The target is a Mut7-C RNAse domain-containing protein from the TACK group.

Target sequence: MKFVTNGMLGKLTRWLRMLGQDVEYSRSLDDKKLIEMAKTQRRILLTRDLKLYQQAMMHGVNAVLVEASTGPEKLADLARRFNFNLEIDVAVSRCPKCNTKIRFVPKDMVIDKVPKTTSTYYNEFWECPNCGQVYWRGAHWKRIEKTLREAREVLRKQ

Starting binder sequence: QEETEEMRRDREAALRRFEELKAAGRLKEAVEFFFEAVEEFAEKFDLSSQEIEEVLFSEAAAFVLRYLKQ

The two are predicted to dock like this:
Amino acid sequence: MKFVTNGMLGKLTRWLRMLGQDVEYSRSLDDKKLIEMAKTQRRILLTRDLKLYQQAMMHGVNAVLVEASTGPEKLADLARRFNFNLEIDVAVSRCPKCNTKIRFVPKDMVIDKVPKTTSTYYNEFWECPNCGQVYWRGAHWKRIEKTLREAREVLRKQ
Amino acid sequence: QEETEEMRRDREAALRRFEELKAAGRLKEAVEFFFEAVEEFAEKFDLSSQEIEEVLFSEAAAFVLRYLKQ
């Protein structure tokens, strides 16, 4: 799916990117420019701003008003609406920072970019080819997976 | 500066827990806790894991590295 989010949804943006969704994120664009981007790029606008949501709908943009208060609830609602999986598939995952698809890299290619403890303890690494950020299945990855499990529970109980 | 004091308190608490696990002979748990602590610290204070291990957790990192390579 292709989305655009405003500055109120930074964490949701990062989660959706890890799930493989193409999410443009803007902290600074005004409402007219956000709506124009959504329209021209055929993106679904995600926002917590009722006024922006109403304006987007008036201009024929597919929009969602994100009212849920917790991450798991936000993710469950979007997965239900747009029928996407709540599991990380690294073959399609995108960089949380820059939205570019990440790729598996051999440890030897990134050994100088991570602490020696990390390269000794972990064996699988991914890299964003655009920004150079390196990822591995550490504690933060496990926290994202926990959030996704909670979201799947919320979805199952609907 | 307030973040520096918070960093010190958090670092000292993490190192105390790490040393408790070591002293109890629970070395595998100590190593797992180390990685959790470094990554949580990095996220909370917006620092790289390398900076944290080299500057703030250097003795613990040295111990962990020796344990992993034996």

Every structure and binding outcome here is predicted by computation, and none comes from an experiment.

Trial 1 makes the binder swaps F35Y, Q50E and L65S. In the starting design, F35 rests against the target's T117, Y121 and Y122, Q50 against its V114 and P115, and L65 against its K116 and T117. Is this trio an upgrade for binding?

Prediction: No, it's a large downgrade, with no reliable placement on the target. Making several packing residues more polar probably costs too much, though no single swap can be blamed. The starting sequence remains the working design.

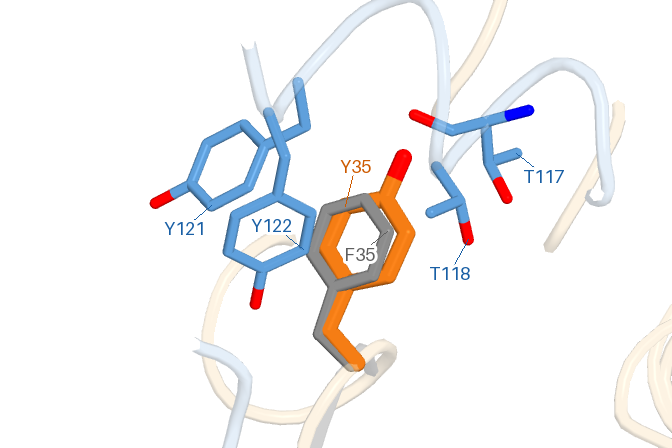
F35Y is overlaid on the earlier pose, with the old side chain gray, the new one orange and target T117, T118, Y121 and Y122 blue. Here and below, any dashes link polar atoms that lie close in one sampled model; the discussion ignores those that don't recur across predictions.

Trial 2 puts A61E and L65M into binder helix 4, where A61 grazes target T117 and L65 meets target K116 and T117. Verdict on the pair?

Prediction: Detrimental. M65 extends its contacts to target T120, and E61 still only grazes T117. Meanwhile, binder E53 loses its hydrogen bond and packing with T117, which may outweigh the gain.

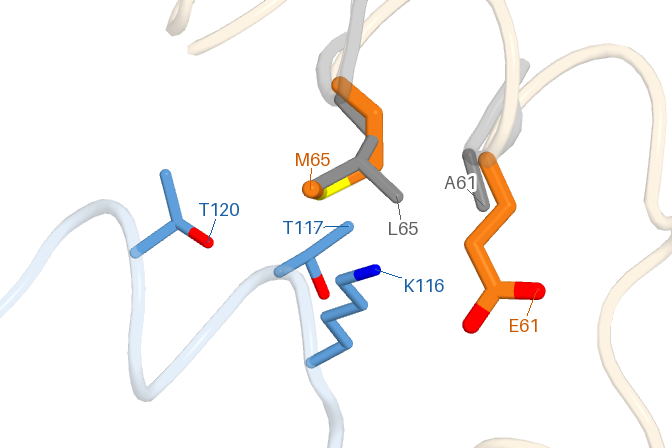
L65M and A61E appear with target K116, T117 and T120.

Trial 3 combines F34L, E43K and E53R. F34 leans on target T117, E43 forms a salt bridge with target R143, and E53 lies against target P115 and T117, hydrogen-bonding to the latter. How would you describe the impact on binding?

Prediction: Strongly negative, most likely. No convincing complex emerges. The charge reversals are plausible culprits, since lysine would repel target R143 and arginine cannot accept hydrogen bonds as glutamate does.

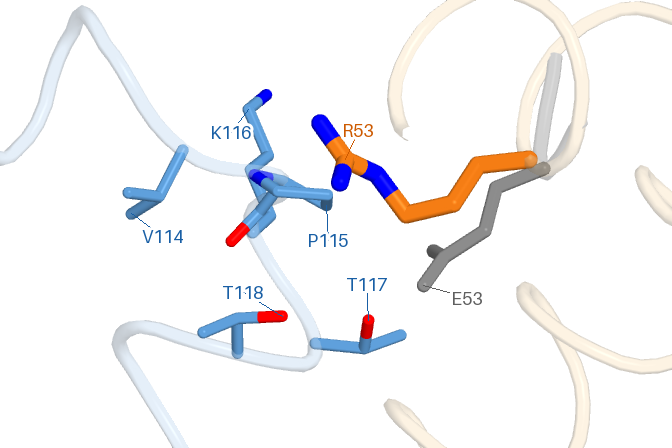
E53R is overlaid on the earlier pose near target P115, K116 and T117.

Trial 4 tries V31Y, E36F and E53S. V31 brushes target Y121, E36 brushes target A139, and E53 engages target P115 and T117. Do these swaps upgrade the working design?

Prediction: No, they downgrade it sharply, leaving the binding pose uncertain. Serine may be too short to replace glutamate's hydrogen bond, and the new rings may crowd the interface.

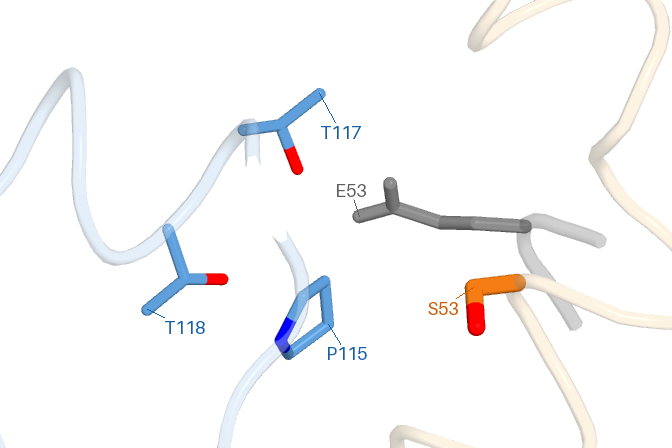
E53S is overlaid on the earlier pose beside target P115, T117 and T118.

Trial 5 pairs E39G with Q50K. E39 sits against target G138 and A139 and hydrogen-bonds to the backbone of A139 and H140, while Q50 touches target V114 and P115. What is the verdict?

Prediction: Beneficial, and both swaps join the working design. G39 gives up those contacts and only skims target R143. K50 keeps its packing and hydrogen-bonds to the backbone of target D112. That bond, with a positive charge near an acidic residue, may explain the gain.

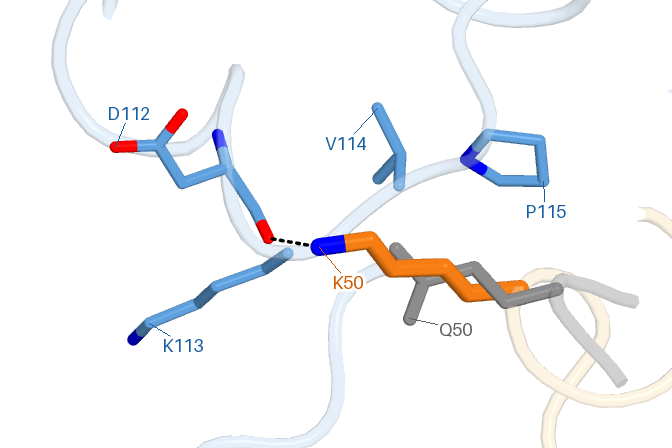
Q50K is shown with target D112, K113, V114 and P115.

Trial 6 introduces S49P and S58P. S49, in binder helix 3, touches target P115, while S58, in helix 4, has no lasting target contact. What is the impact on binding?

Prediction: Positive, most likely, and both prolines are carried forward. P49 nestles against target W136 as well as P115, while P58 stays off the target. Proline's ring suits an aromatic neighbor, although either swap might also help by stiffening the binder.

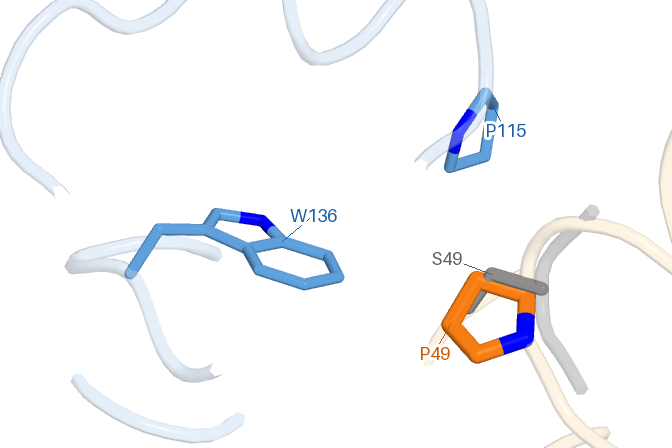
S49P appears with target P115 and W136.

Trial 7 makes L27F in binder helix 2 and E59A in helix 4. Neither original residue touches the target consistently. Is this an upgrade?

Prediction: No, it's a steep downgrade, without a dependable bound pose. Interface contacts don't explain it; the binder's own fold may be disturbed.

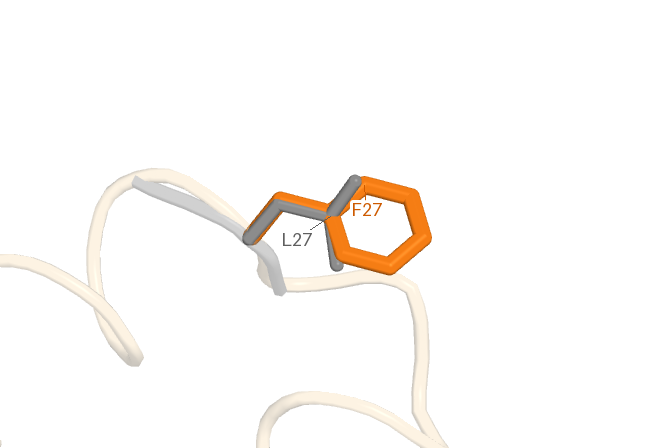
L27F is overlaid on the earlier pose, with no target residue near enough to draw.

Trial 8 brings F35L, V38N and A62R. F35 lies against target T117, Y121 and Y122, whereas V38 and A62 make no regular target contact. Verdict on these three?

Prediction: Highly detrimental. L35 loses target Y122, N38 just reaches T117, and R62 stays clear. Binder E53 gains contact with target K116, but P49 shifts from target W136 to V114 and K50 leaves target P115. A polar residue at position 38 may unsettle the binder's helix packing.

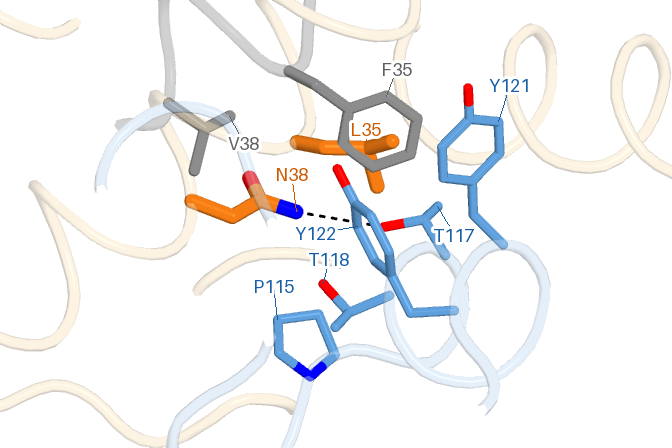
F35L and V38N are shown with target P115, T117, Y121 and Y122.

Trial 9 groups F35L with E36G and L65Q. F35 meets target T117, Y121 and Y122, and L65 meets target K116 and T117. E36 now touches target A139 and forms a salt bridge with R143. How would you rate the impact?

Prediction: Very negative, most likely. L35 loses target Y122, and Q65 trades packing on target T117 for a hydrogen bond to T120. Neither G36 nor E43 pairs with target R143. Lost charge pairing and nonpolar cover probably outweigh binder E53's new bonds to the target backbone.

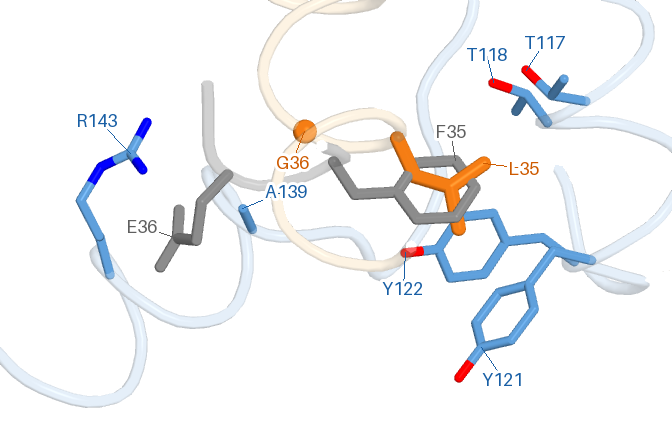
F35L and E36G appear with target T117, Y121, A139 and R143.

Trial 10 tests F35I and A61Y. F35 contacts target T117, Y121 and Y122, and A61 only skims T117. Is the pair an upgrade over the working design?

Prediction: No, it's a major downgrade. I35 adds target T118, Y61 presses on T117, and binder E32 engages target Y121 and K142. Yet binder E36 and E43 lose their salt bridges to target R143, and P49 leaves target W136. The new shapes may tilt the binder away from more valuable contacts.

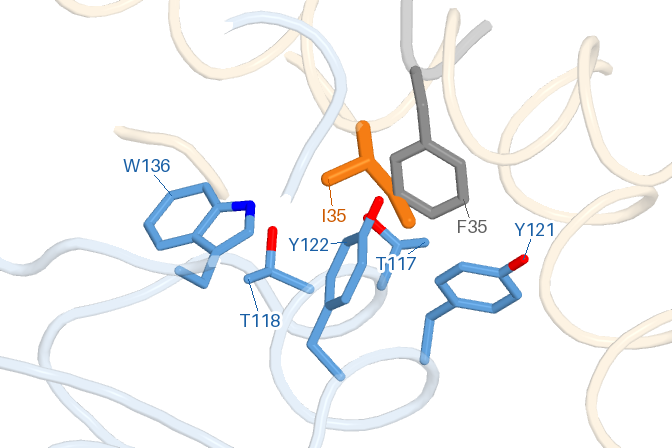
F35I is shown with target T117, T118, Y121, Y122 and W136.

Trial 11 adds acids through G39D, K50D and A62E. G39 brushes target R143, K50 touches target P115 and bonds to the D112 backbone, and A62 lies off the interface. Your verdict?

Prediction: Detrimental. D39 hydrogen-bonds to target A139 and H140, but D50 loses the D112 bond and hardly touches the target. E62 stays clear, and binder E36 loses its salt bridge. Repulsion between D50 and target D112 is a plausible cause.

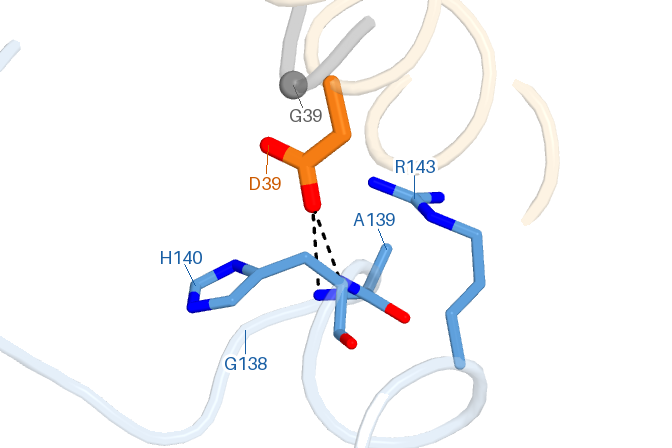
G39D appears with target G138, A139, H140 and R143.

Trial 12 makes E40S, P49A and L65I. E40 grazes target R143, P49 rests on target P115 and W136, and L65 on target K116 and T117. How would you describe the effect on binding?

Prediction: Strongly negative, most likely. The new residues keep the same partners, and binder K69 even gains target T120, so the contacts leave this loss unexplained.

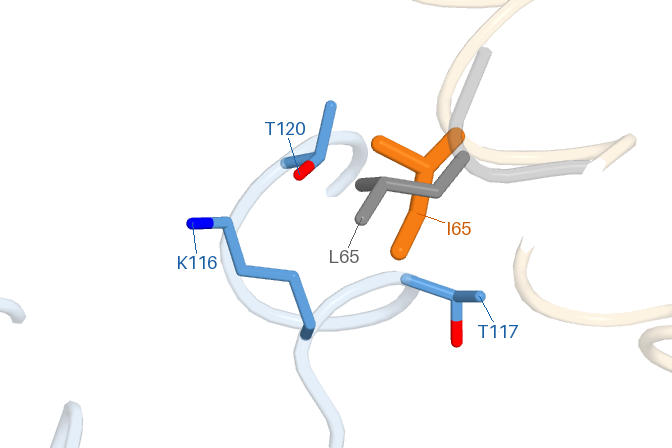
L65I is shown with target K116, T117 and T120.

Trial 13 changes binder helix 2 with F35L, G39E and F41Q. F35 touches target T117, Y121 and Y122, G39 skims target R143, and F41 has no stable target partner. Is this set an upgrade?

Prediction: Yes, it's an upgrade, and all three swaps enter the working design. The restored E39 lies against target W136, G138 and A139 and hydrogen-bonds to the A139 and H140 backbone. L35 keeps target T117 and Y121. Binder E32 gains a bond to target Y121, E53 bonds to the target's K116 backbone, and K50 settles against target D112.

Glutamate suits exposed backbone NH groups, so E39 may drive the gain, and its earlier removal may have been offset by Q50K. Leucine at 35 appears tolerable here, suggesting that its previous outcomes depended on the surrounding sequence.

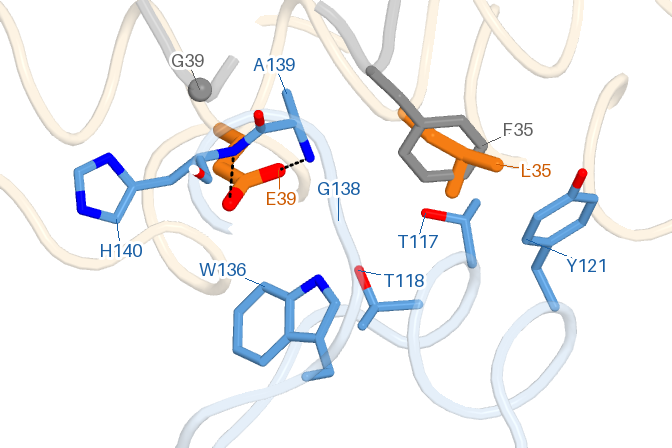
F35L and G39E appear with target T117, Y121, W136, A139 and H140.

Trial 14 pairs E39Q with K69G. E39 holds the backbone of target A139 and H140, and K69 lightly touches target T120. Verdict on this pair?

Prediction: Detrimental. Q39 rests against target W136 and H140 without the backbone bonds, and G69 leaves the target. The neutral amide seems a poorer acceptor here than a carboxylate, though glycine could also loosen binder helix 4.

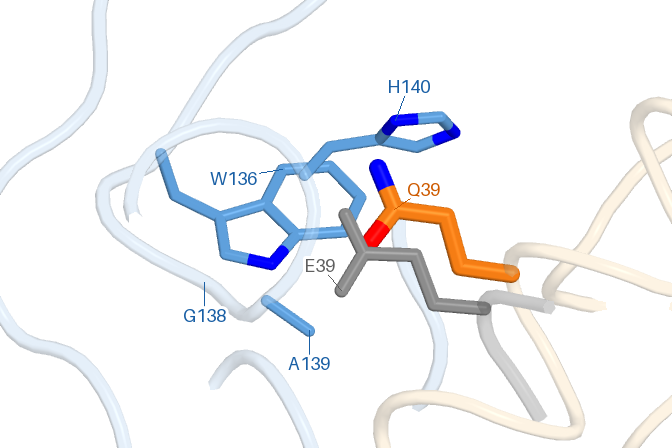
E39Q is shown with target W136, G138, A139 and H140.

Trial 15 tries E36L and K50R. E36 touches target A139 and now pairs with K142, while K50 lies along target D112, V114 and P115. What impact do you expect?

Prediction: Negative, most likely. R50 adds a bond to the backbone of target V114, and binder E39 bonds to target W136. L36 meets target G138 and A139 but cannot form a salt bridge, a loss that may outweigh those additions.

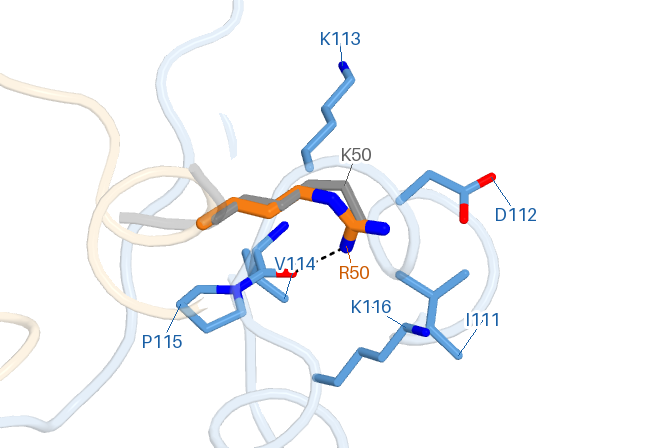
K50R appears with target D112, V114 and P115.

Trial 16 combines L35A, E40Q and E43V. L35 sits on target T117 and Y121, and both glutamates form salt bridges with target R143. Does this upgrade the working design?

Prediction: No, it's a large downgrade. A35 and V43 lose steady contact, and Q40 scarcely reaches target R143. Binder E32 and F34 also let go of target Y121 and T117, respectively. Removing both nonpolar bulk and charge pairing probably accounts for the drop.

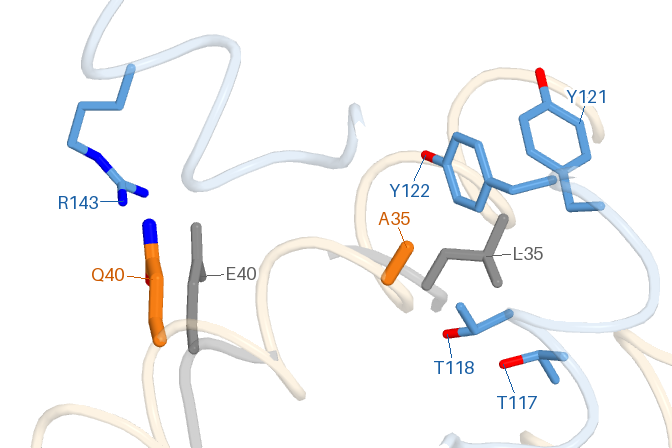
L35A and E40Q are shown with target T117, Y121 and R143.

Trial 17 installs E32W and V38W. E32 hydrogen-bonds to target Y121, and V38 brushes target P115. Verdict on the tryptophans?

Prediction: Highly detrimental, with no trustworthy arrangement of the complex. There may be too little room for such large rings, at the interface or within the binder.

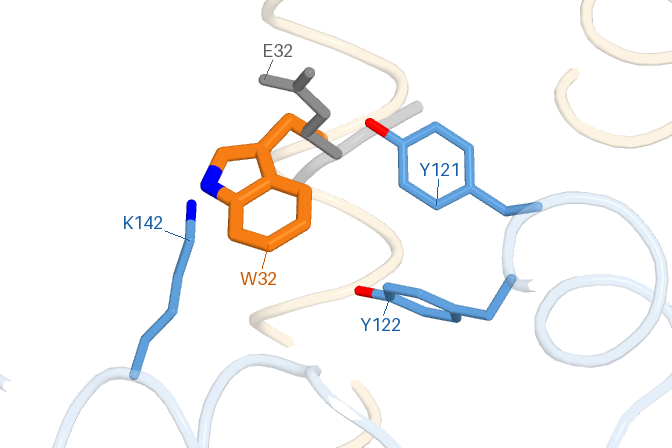
E32W is overlaid on the earlier pose near target Y121, Y122 and K142.

Trial 18 makes P49W and K69T. P49 fits against target P115 and W136, and K69 grazes target T120. How would you describe the impact?

Prediction: Strongly negative, most likely. W49 and T69 keep the same partners, but binder K50 loses its packing on target D112, V114 and P115. The bulky tryptophan may push its neighbor away from the target.

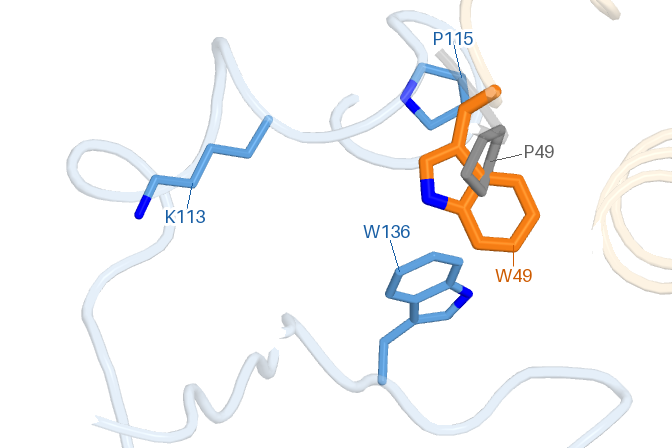
P49W appears with target K113, P115 and W136.

The best design overall comes from trial 13 and is predicted to bind far better than the start, with a confidently modelled interface. It carries F35L, F41Q, S49P, Q50K and S58P, with E39 removed and then restored.

Final binder sequence: QEETEEMRRDREAALRRFEELKAAGRLKEAVEFFLEAVEEQAEKFDLSPKEIEEVLFPEAAAFVLRYLKQ

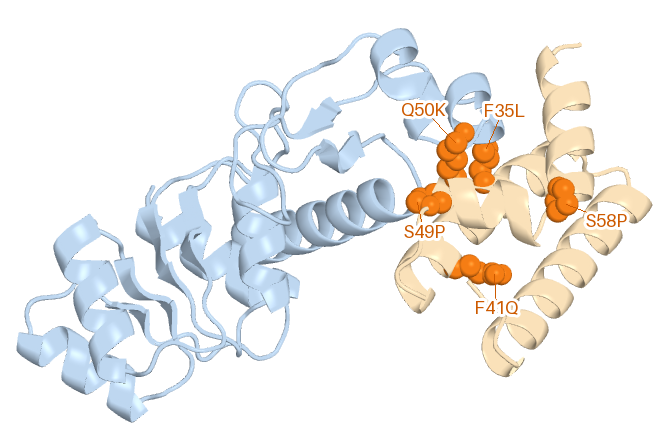
The whole final complex shows the target in pale blue and the binder in pale orange, with side chains that differ from the start as orange spheres.

Against this target, the predictions favor nonpolar side chains at binder positions 34, 35, 64, 65 and 68, covering the target helix around T117, T120 and Y121. Phenylalanine or leucine can serve at 35, and no design replacing L65 improves. Beside this patch, they favor glutamate at 53 to hydrogen-bond with target T117 and the nearby backbone, a compact proline at 49 against target P115 and W136, and lysine at 50 near target D112.

Along binder helix 2, they favor acids: E32 for target Y121, E39 for the target backbone at A139 and H140, and E36, E40 and E43 for the target's positively charged K142 and R143.

They disfavor designs that strip away those salt bridges, replace E53, shrink position 35 to alanine, put an acid at 50, or add large rings at 32, 38, 49 or 61. Even positions off the interface, such as 27 and 59, call for care. Because every trial changes several residues, these preferences are inferences, and added contacts alone do not guarantee better predicted binding.